A tyrosine on a β-strand of human T cell receptor alpha variable 29/delta variable 5 sat beneath the binder's fourth helix, offering both a ring to lean against and a hydroxyl for hydrogen bonding. Every structure and binding effect here was computed, not measured, with outcomes reflecting how favorably the modelled interface was judged.

Target sequence: QQKNDDQQVKQNSPSLSVQEGRISILNCDYTNSMFDYFLWYKKYPAEGPTFLISISSIKDKNEDGRFTVFLNKSAKHLSLHIVPSQPGDSAVYFCAAS

Starting minibinder, 93 residues: MSERIRIRVELRDEDGNVEVYEFEIDEDALARIDELDDFPRKIEEGGRGRRVELPEDDALLEAIALALIALRRAGKRTVAFQFGGRLVRLERL

The predicted pose of the binder on its target:
């Protein structure tokens, strides 16, 4: 019953380069169905990471300002939507699962 | 008197190669990690009479700091994330 042995988290693109005025979407897939808490962070070069938003697995959506996280448990997929995109959103983003 | 927390970090690449790092950190140092611009030094300052192993990659060290912050905020023992094509799993032992 070692569910932690299958703990992959995969982002298809950790870097975001923003085109002004649109929606930016970052995607994250995970493999362990027992993950129940998910977080997004943003990091600029030469700065410490910044917490953005989190979601508990009892919800499928959490919105805070321009950021919305969507969680699809059946697909084990999580996304961060930034609406509207701003130039300052160009950064490296991390998806973490626990 | 602050407690010592033992942390294990495992990195697995797509070929199945695994690197493992283990270190200890004071609870006080973990509580202050949100402000770390000198994360490796803070870990070494908390070490005492034992081997402290940290990766040499500065970007990975910052990602590990992020994961430690996530552990503290979530009240969890394990965090997983992808970094540089590798799966990183950080565990509070």
């Amino acid at each position: 019953q070692q569910k932690n042995d299958d703990q992959q988290v995969k982002q298809n693109s950790p870097s975001l380069s923003v085109q002004e005025g649109r929606i930016s979407i970052l995607n994250c897939d995970y493999t362990n169905s027992m993950f129940d808490y998910f977080l997004w962070y943003k990091k600029y070069p030469a700065e410490g990471p910044t917490f953005l938003i989190s979601i508990s697995s009892i919800k499928d959506k959490n919105e805070d300002g321009r950021f919305t996280v969507f969680l699809n448990k059946s697909a084990k997929h999580l996304s961060l939507h930034i609406v509207p995109s701003q130039p300052g959103d160009s950064a490296v983003y991390f998806c973490a699962a626990s | 008197m602050s407690e010592r927390i033992r942390i294990r970090v495992e990195l697995r690449d797509e070929d199945g190669n695994v690197e493992v790092y283990e270190f200890e950190i004071d609870e006080d140092a973990l509580a202050r990690i949100d402000e770390l611009d000198d994360f490796p030094r803070k870990i070494e300052e908390g070490g005492r009479g034992r081997r402290v192993e940290l990766p040499e990659d500065d970007a990975l060290l910052e990602a590990i700091a992020l994961a430690l912050i996530a552990l503290r905020r979530a009240g969890k023992r394990t965090v997983a994330f992808q970094f540089g094509g590798r799966l990183v799993r950080l565990e509070r032992l």

That tyrosine was target Tyr41, covered at the start by binder Ile69 and Ala70. Alongside the helix, the binder's third strand paired with the backbone of target Ala97. Binder Glu62 and Lys76 formed salt bridges with target Lys43 and Asp36, respectively. Each variant was compared with the template, the best design up to that point.

## Variant 1

Leu66→Tyr and Ala70→Val, both in helix 4, gave a large predicted gain. Position 66 kept target Pro49 and exchanged target Phe94 for Lys43. Val70 lost alanine's backbone hydrogen bond to target Tyr41 but stayed against the ring and reached target Ala96. Fuller packing probably helped, though neither mutation was tested alone. This became the template.

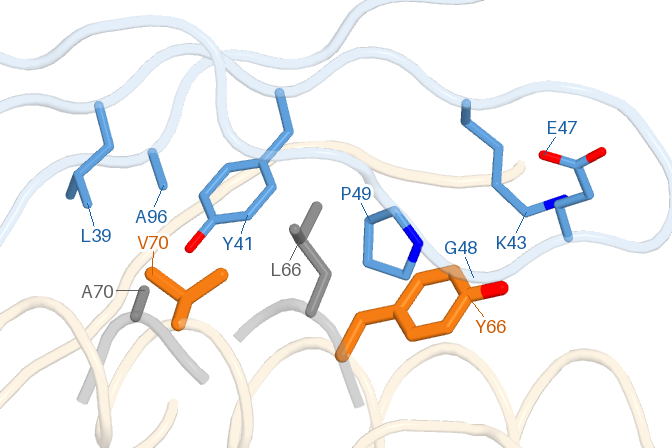
Leu66→Tyr and Ala70→Val near target Tyr41, Lys43, Pro49 and Ala96, with old side chains gray, new ones orange and target residues blue. Each close-up shows one of several predicted models, with close polar atoms joined by dashes; the discussion ignores those that don't recur across predictions.

## Variant 2

With Lys76→Asn in the loop after helix 4, plus Val79→Met and Gln82→Arg in strand 3, the design ranked far lower. No reliable pose emerged. Lys76 had paired with target Asp36, Val79 had grazed the target, and Gln82 had bonded to the backbone of target Gln11. Losing the salt bridge was one plausible cause.

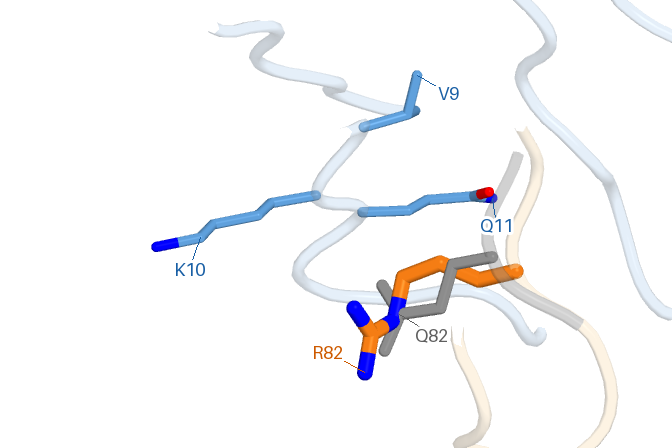
Gln82→Arg beside target Val9, Lys10 and Gln11.

## Variant 3

Lys76→Trp and the strand 4 mutation Leu87→Thr were predicted to weaken binding greatly. The binder could not be placed with confidence. Tryptophan lacked the charge to pair with target Asp36, and threonine offered less nonpolar surface where Leu87 had met target Gln8, so either could have contributed.

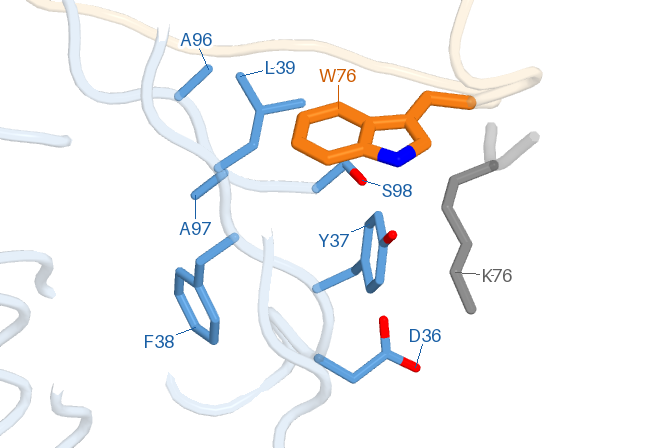
Lys76→Trp near target Asp36, Tyr37 and Ser98.

## Variant 4

Val70→Gly, Ala74→Ile and Val79→Thr produced a large predicted loss. Gly70 hardly reached target Tyr41 and lost target Ala96, while Ile74 stayed on target Tyr37. Thr79 added hydrogen bonds to target Ala97 and Ser98, but the pose shifted and binder Glu62 lost its salt bridge. Glycine may have both hollowed the interface and loosened helix 4.

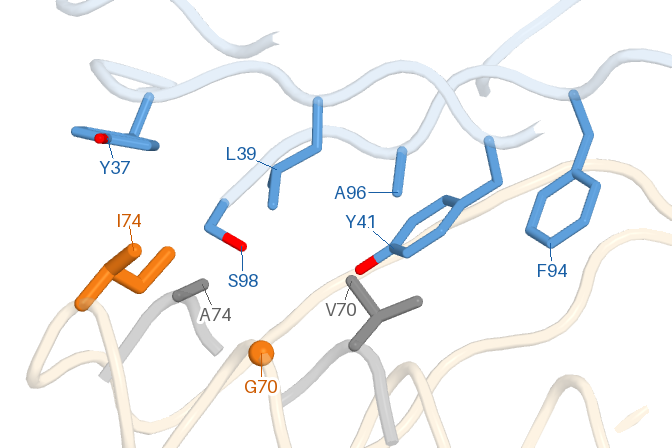
Ala74→Ile and Val70→Gly near target Tyr37, Tyr41 and Ala96.

## Variant 5

The combination of Tyr66→Arg, Ala80→Tyr and Arg89→Thr ranked far lower and yielded no trustworthy pose. Arg66 would have put a positive charge by target Lys43, and Tyr80 might have crowded target Phe35 where the strands paired. Arg89's hydrogen bond from strand 4 to target Gln7 was also at risk.

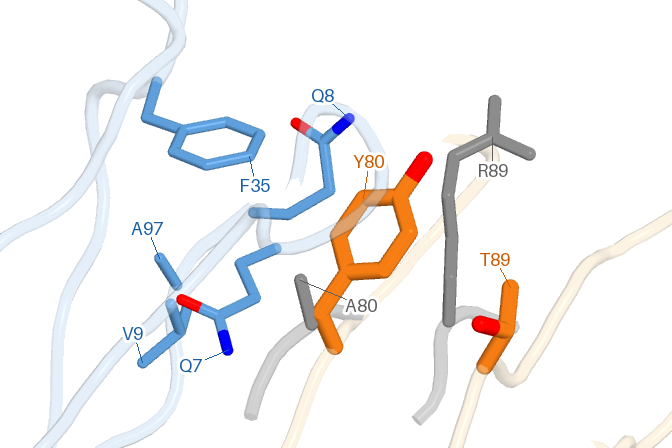
Ala80→Tyr and Arg89→Thr near target Gln7, Phe35 and Ala97.

## Variant 6

Arg73→Ile and Ala74→Met, neighbors in helix 4, brought a large predicted loss. Arg73 had lain against target Leu39 and Phe51, and Ala74 against target Tyr37. The hydrophobic replacements may have had unsuitable shapes for this patch, but the pose was too uncertain to tell.

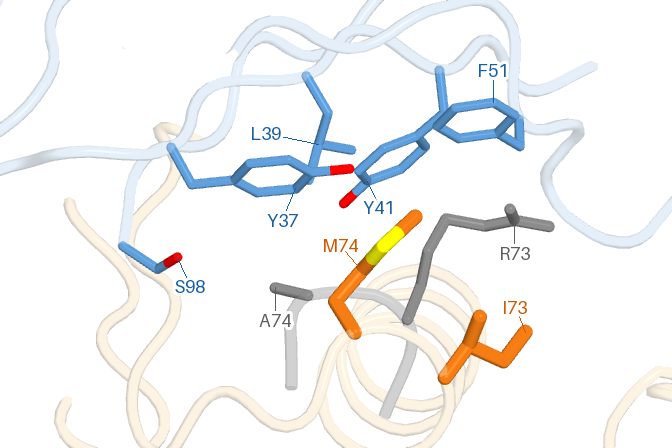
Ala74→Met and Arg73→Ile near target Tyr37, Leu39 and Phe51.

## Variant 7

Asp57→Ala with Arg73→His ranked lower. Loop position 57 had no lasting target contact in either form. His73 left target Leu39 and Phe51 to touch and hydrogen-bond target Tyr41. Binder Tyr66 gained hydrogen bonds too, but Lys76 slipped off target Tyr37 and binder Thr78 lost its backbone bond to target Ser98, perhaps outweighing those additions.

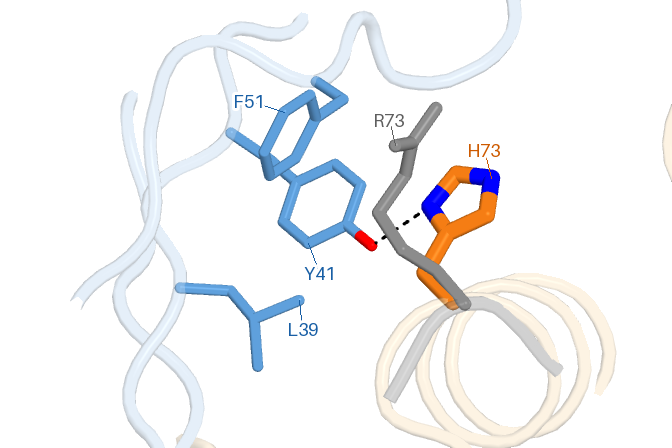
Arg73→His beside target Leu39, Tyr41 and Phe51.

## Variant 8

Arg73→Asp, Lys76→Arg and Phe83→Trp were predicted to strengthen binding slightly, and all were carried forward. Asp73 hydrogen-bonded to target Tyr41, and Arg76 preserved the bridge to target Asp36. In strand 3, the larger Trp83 spread beyond target Phe94 to Val92 and Lys43, although binder Glu62 lost its salt bridge. Since His73 had made a similar bond in a lower-ranked variant, that bond alone seemed an unlikely explanation.

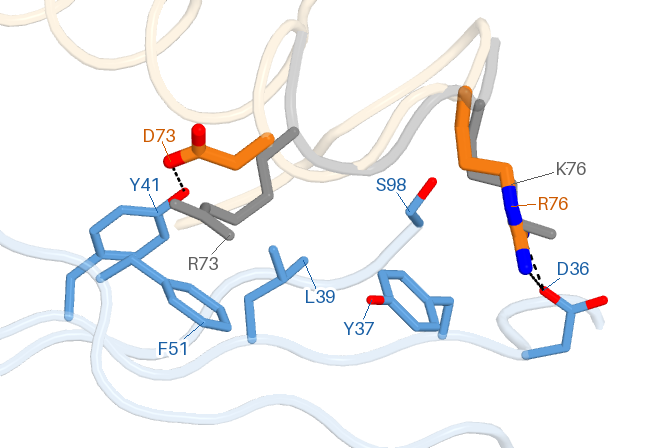
Lys76→Arg and Arg73→Asp near target Asp36, Tyr37 and Tyr41.

## Variant 9

Asp34→Gln, Gly46→His and Asp58→Glu left the ranking about the same. Gln34, in a loop, acquired a hydrogen bond to the backbone of target Pro49 without evident benefit. The helical positions 46 and 58 made no steady contact before or after.

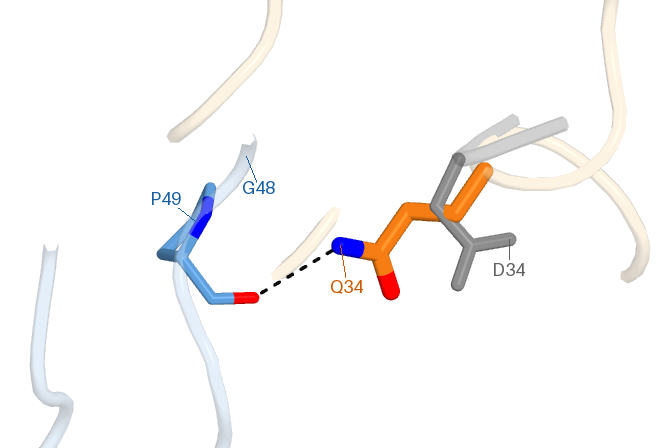
Asp34→Gln beside target Gly48 and Pro49.

## Variant 10

Pairing Asp34→Gln with Glu35→Asn made no appreciable predicted difference. Both loop residues now brushed target Gly48. Binder Arg89 exchanged its hydrogen bond to target Gln7 for a salt bridge with target Asp5, possibly an even trade.

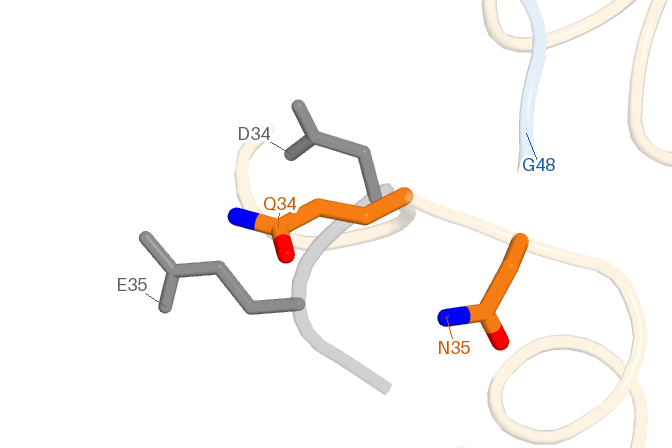
Asp34→Gln and Glu35→Asn beside target Gly48.

## Variant 11

Arg12→Glu, Asp34→Gln and Pro40→Leu ranked level with the template. Glu12, in strand 1, settled against target Asp6 despite their like charges. Gln34 skimmed the target, and Leu40 in helix 2 made no steady contact. New hydrogen bonds near the target's N-terminus may have offset the repulsion.

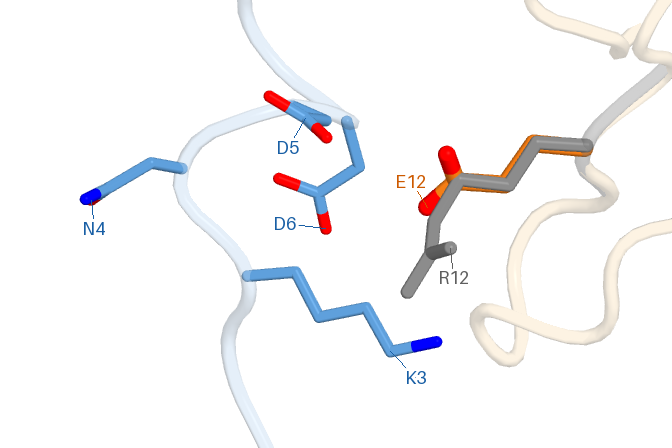
Arg12→Glu near target Lys3, Asn4, Asp5 and Asp6.

## Variant 12

Together, Asp34→Gln, Glu35→Asn and Pro40→Leu ranked higher and became the template. The contacts did not explain why: Gln34 and Asn35 only grazed the target loop around Gly48, and Leu40 stayed off the interface. Only Leu40 separated this from variant 10, yet it had brought no gain in variant 11, suggesting an effect of the combination.

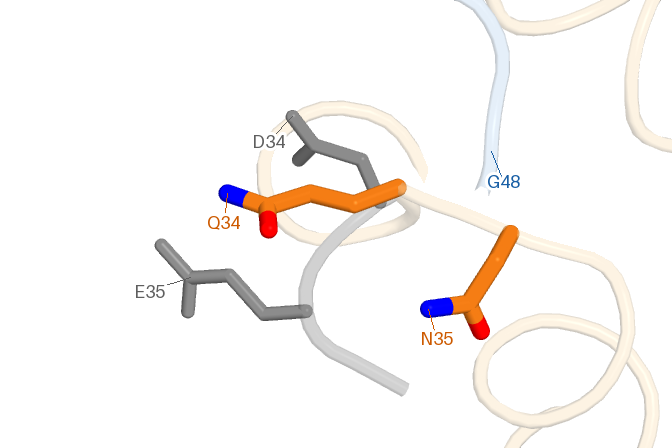
Asp34→Gln and Glu35→Asn next to target Gly48.

## Variant 13

Arg12→Gln, Thr78→Gly and Gln82→Ser were predicted to leave binding essentially unchanged. Position 12 remained peripheral. Gly78 kept the bond to target Ser98, which needed only its backbone, and Ser82 bonded to the target backbone at Val9 instead of Gln11.

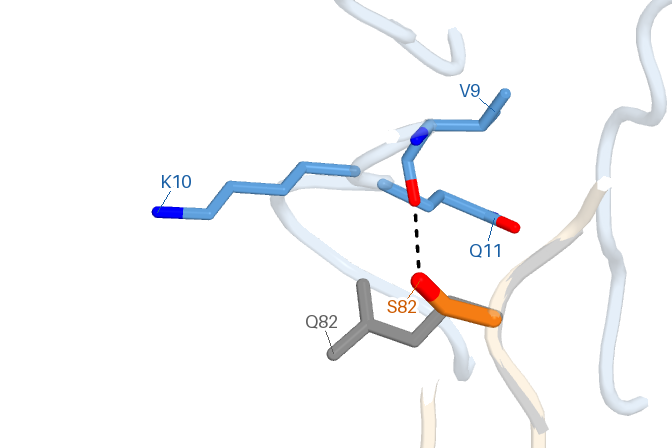
Gln82→Ser beside target Val9, Lys10 and Gln11.

## Variant 14

Arg76→Asn and Trp83→Phe led to a predicted loss. Asn76 hydrogen-bonded to target Asp36 and Ser98 but gave up the salt bridge and the contact with target Tyr37. Phe83 reached only target Phe94. Binder Glu62 regained its bridge to target Lys43, apparently too little to offset the missing charge, the smaller ring, or both.

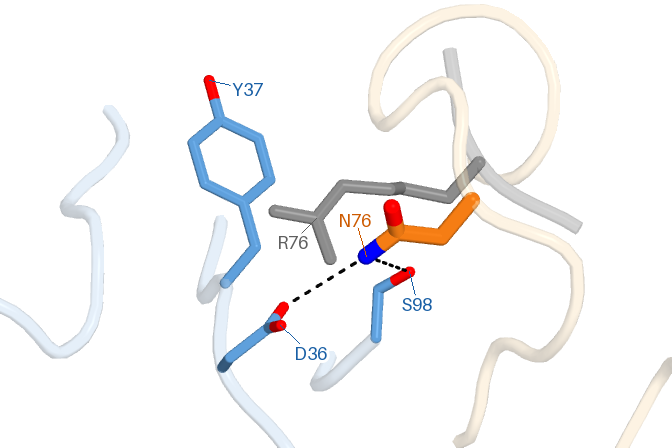
Arg76→Asn near target Asp36, Tyr37 and Ser98.

## Variant 15

After Gln34→Asp and Gly75→Pro, the ranking held steady. Asp34 skimmed target Gly48 and Pro49 just as glutamine had, so Gln34 appeared dispensable. Pro75, in the loop after helix 4, met target Tyr37 as binder Ala74 let go of it.

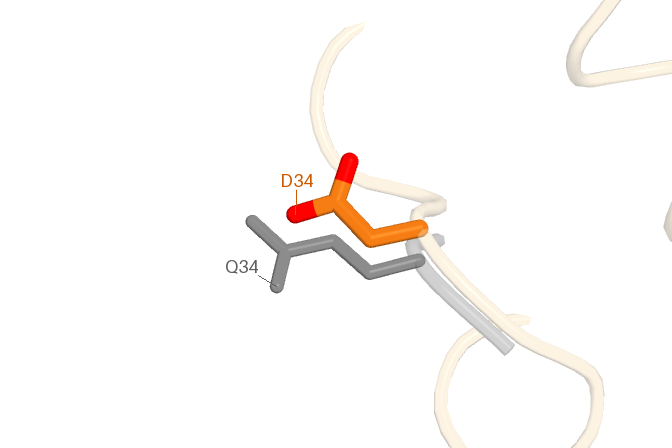
Gln34→Asp, with no target residue near enough to be drawn.

## Variant 16

Ala74→Leu and Ala80→Thr gave neither a predicted gain nor a loss. Leu74 retained target Tyr37 and Leu39 and took over binder Arg76's contact with target Ser98. Thr80 kept the strand pairing and added target Val9. Both sites seemed to have room for somewhat larger side chains.

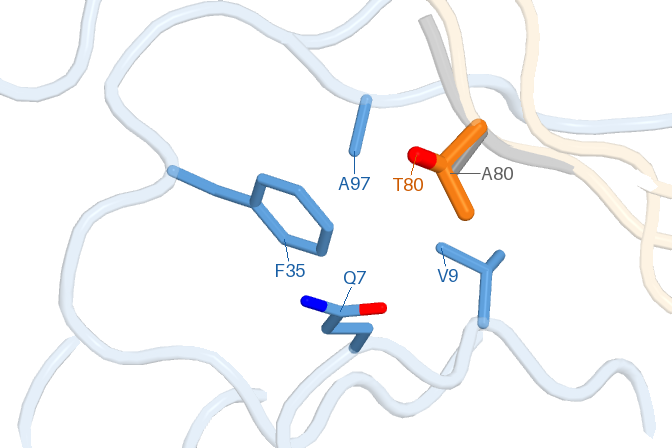
Ala80→Thr near target Val9, Phe35 and Ala97.

## Variant 17

The variant carrying Tyr66→Val, Val79→Asn and Leu87→Ile ranked alongside the template. Val66 left target Lys43 and touched target Pro49 and Phe94, like the original leucine. Asn79 rested on target Ser98, and Ile87 added target Lys10. Tyrosine thus looked optional at 66, hinting that Val70 had mattered more in variant 1.

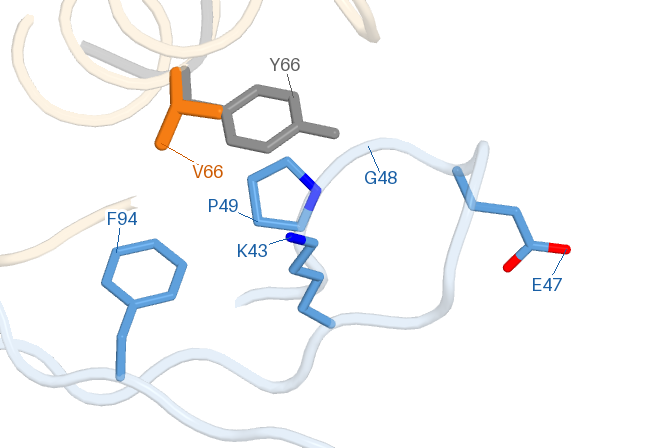
Tyr66→Val near target Lys43, Pro49 and Phe94.

## Variant 18

Ala80→Thr with Gln82→Asn had little predicted effect. Thr80 again added target Val9 while staying paired with target Ala97. Asn82, like serine earlier, moved its hydrogen bond from the backbone of target Gln11 to that of Val9, apparently an equivalent partner for a shorter side chain.

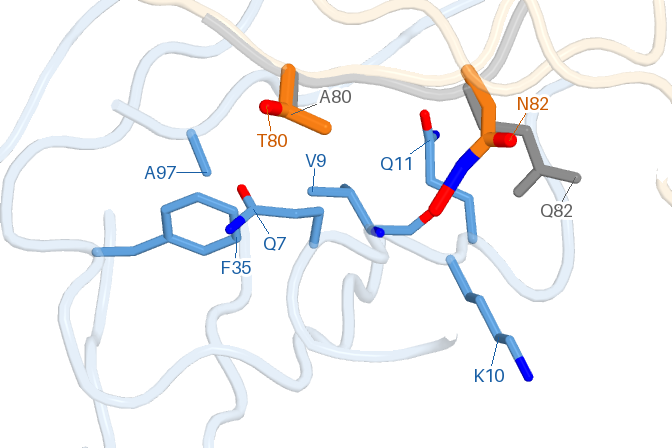
Ala80→Thr and Gln82→Asn near target Val9, Gln11, Phe35 and Ala97.

## Variant 19

Tyr66→Ile and Val70→Arg were predicted to weaken binding sharply. The pose shifted: Arg70 abandoned target Tyr41 and Phe94 for Leu39 and Phe51, while Ile66 moved from target Lys43 onto Tyr41, Thr50 and Phe51. Binder Asp73 lost its hold on target Tyr41. A long, charged side chain probably could not fit valine's nonpolar niche.

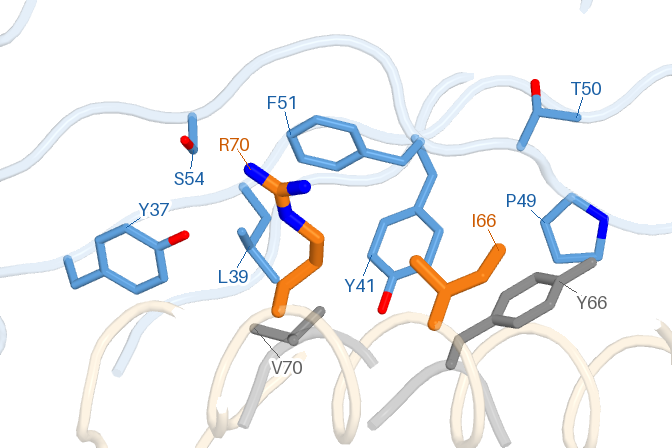
Tyr66→Ile and Val70→Arg near target Leu39, Tyr41, Pro49 and Phe51, with the old binder laid onto the new pose.

## The resulting design

Variant 12 was the best overall, ranking far higher than the start with a confidently predicted interface. It carried Asp34→Gln, Glu35→Asn, Pro40→Leu, Leu66→Tyr, Ala70→Val, Arg73→Asp, Lys76→Arg and Phe83→Trp.

Final sequence: MSERIRIRVELRDEDGNVEVYEFEIDEDALARIQNLDDFLRKIEEGGRGRRVELPEDDALLEAIAYALIVLRDAGRRTVAFQWGGRLVRLERL

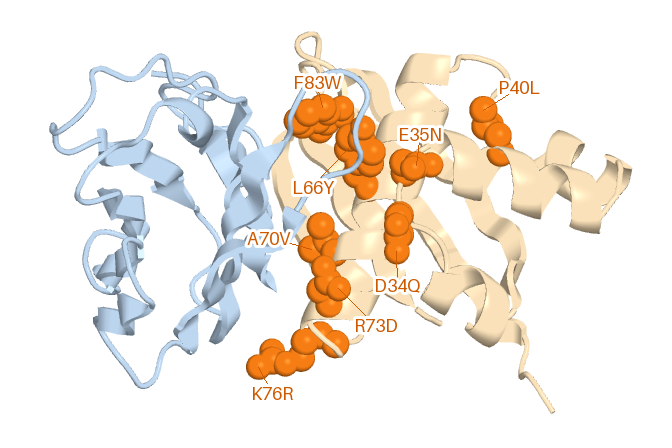
The whole final complex, with the target pale blue, the binder pale orange and side chains that differ from the start as orange spheres.

## What the target wants

The predictions favored a helix and a strand covering the target's aromatic surface. On the helix, they preferred a compact hydrophobe such as valine at 70, against target Tyr41 and Phe94, and accepted tyrosine or valine at 66, over target Pro49. The best design also had Asp73 bonded to target Tyr41, a positive residue at loop position 76 for target Asp36, and Trp83 across target Lys43, Val92 and Phe94, although none of these was tested alone.

Along the strand, the predictions favored keeping the backbone bonds to target Ala97 and Ser98, with alanine or threonine at 80 and a neutral polar side chain at 82. They disfavored variants with glycine or arginine at 70, an uncharged residue at 76, isoleucine or histidine at 73, arginine at 66 or 82, or tyrosine at 80, each seen only alongside other mutations. Extra contacts around the rim seldom improved predicted binding.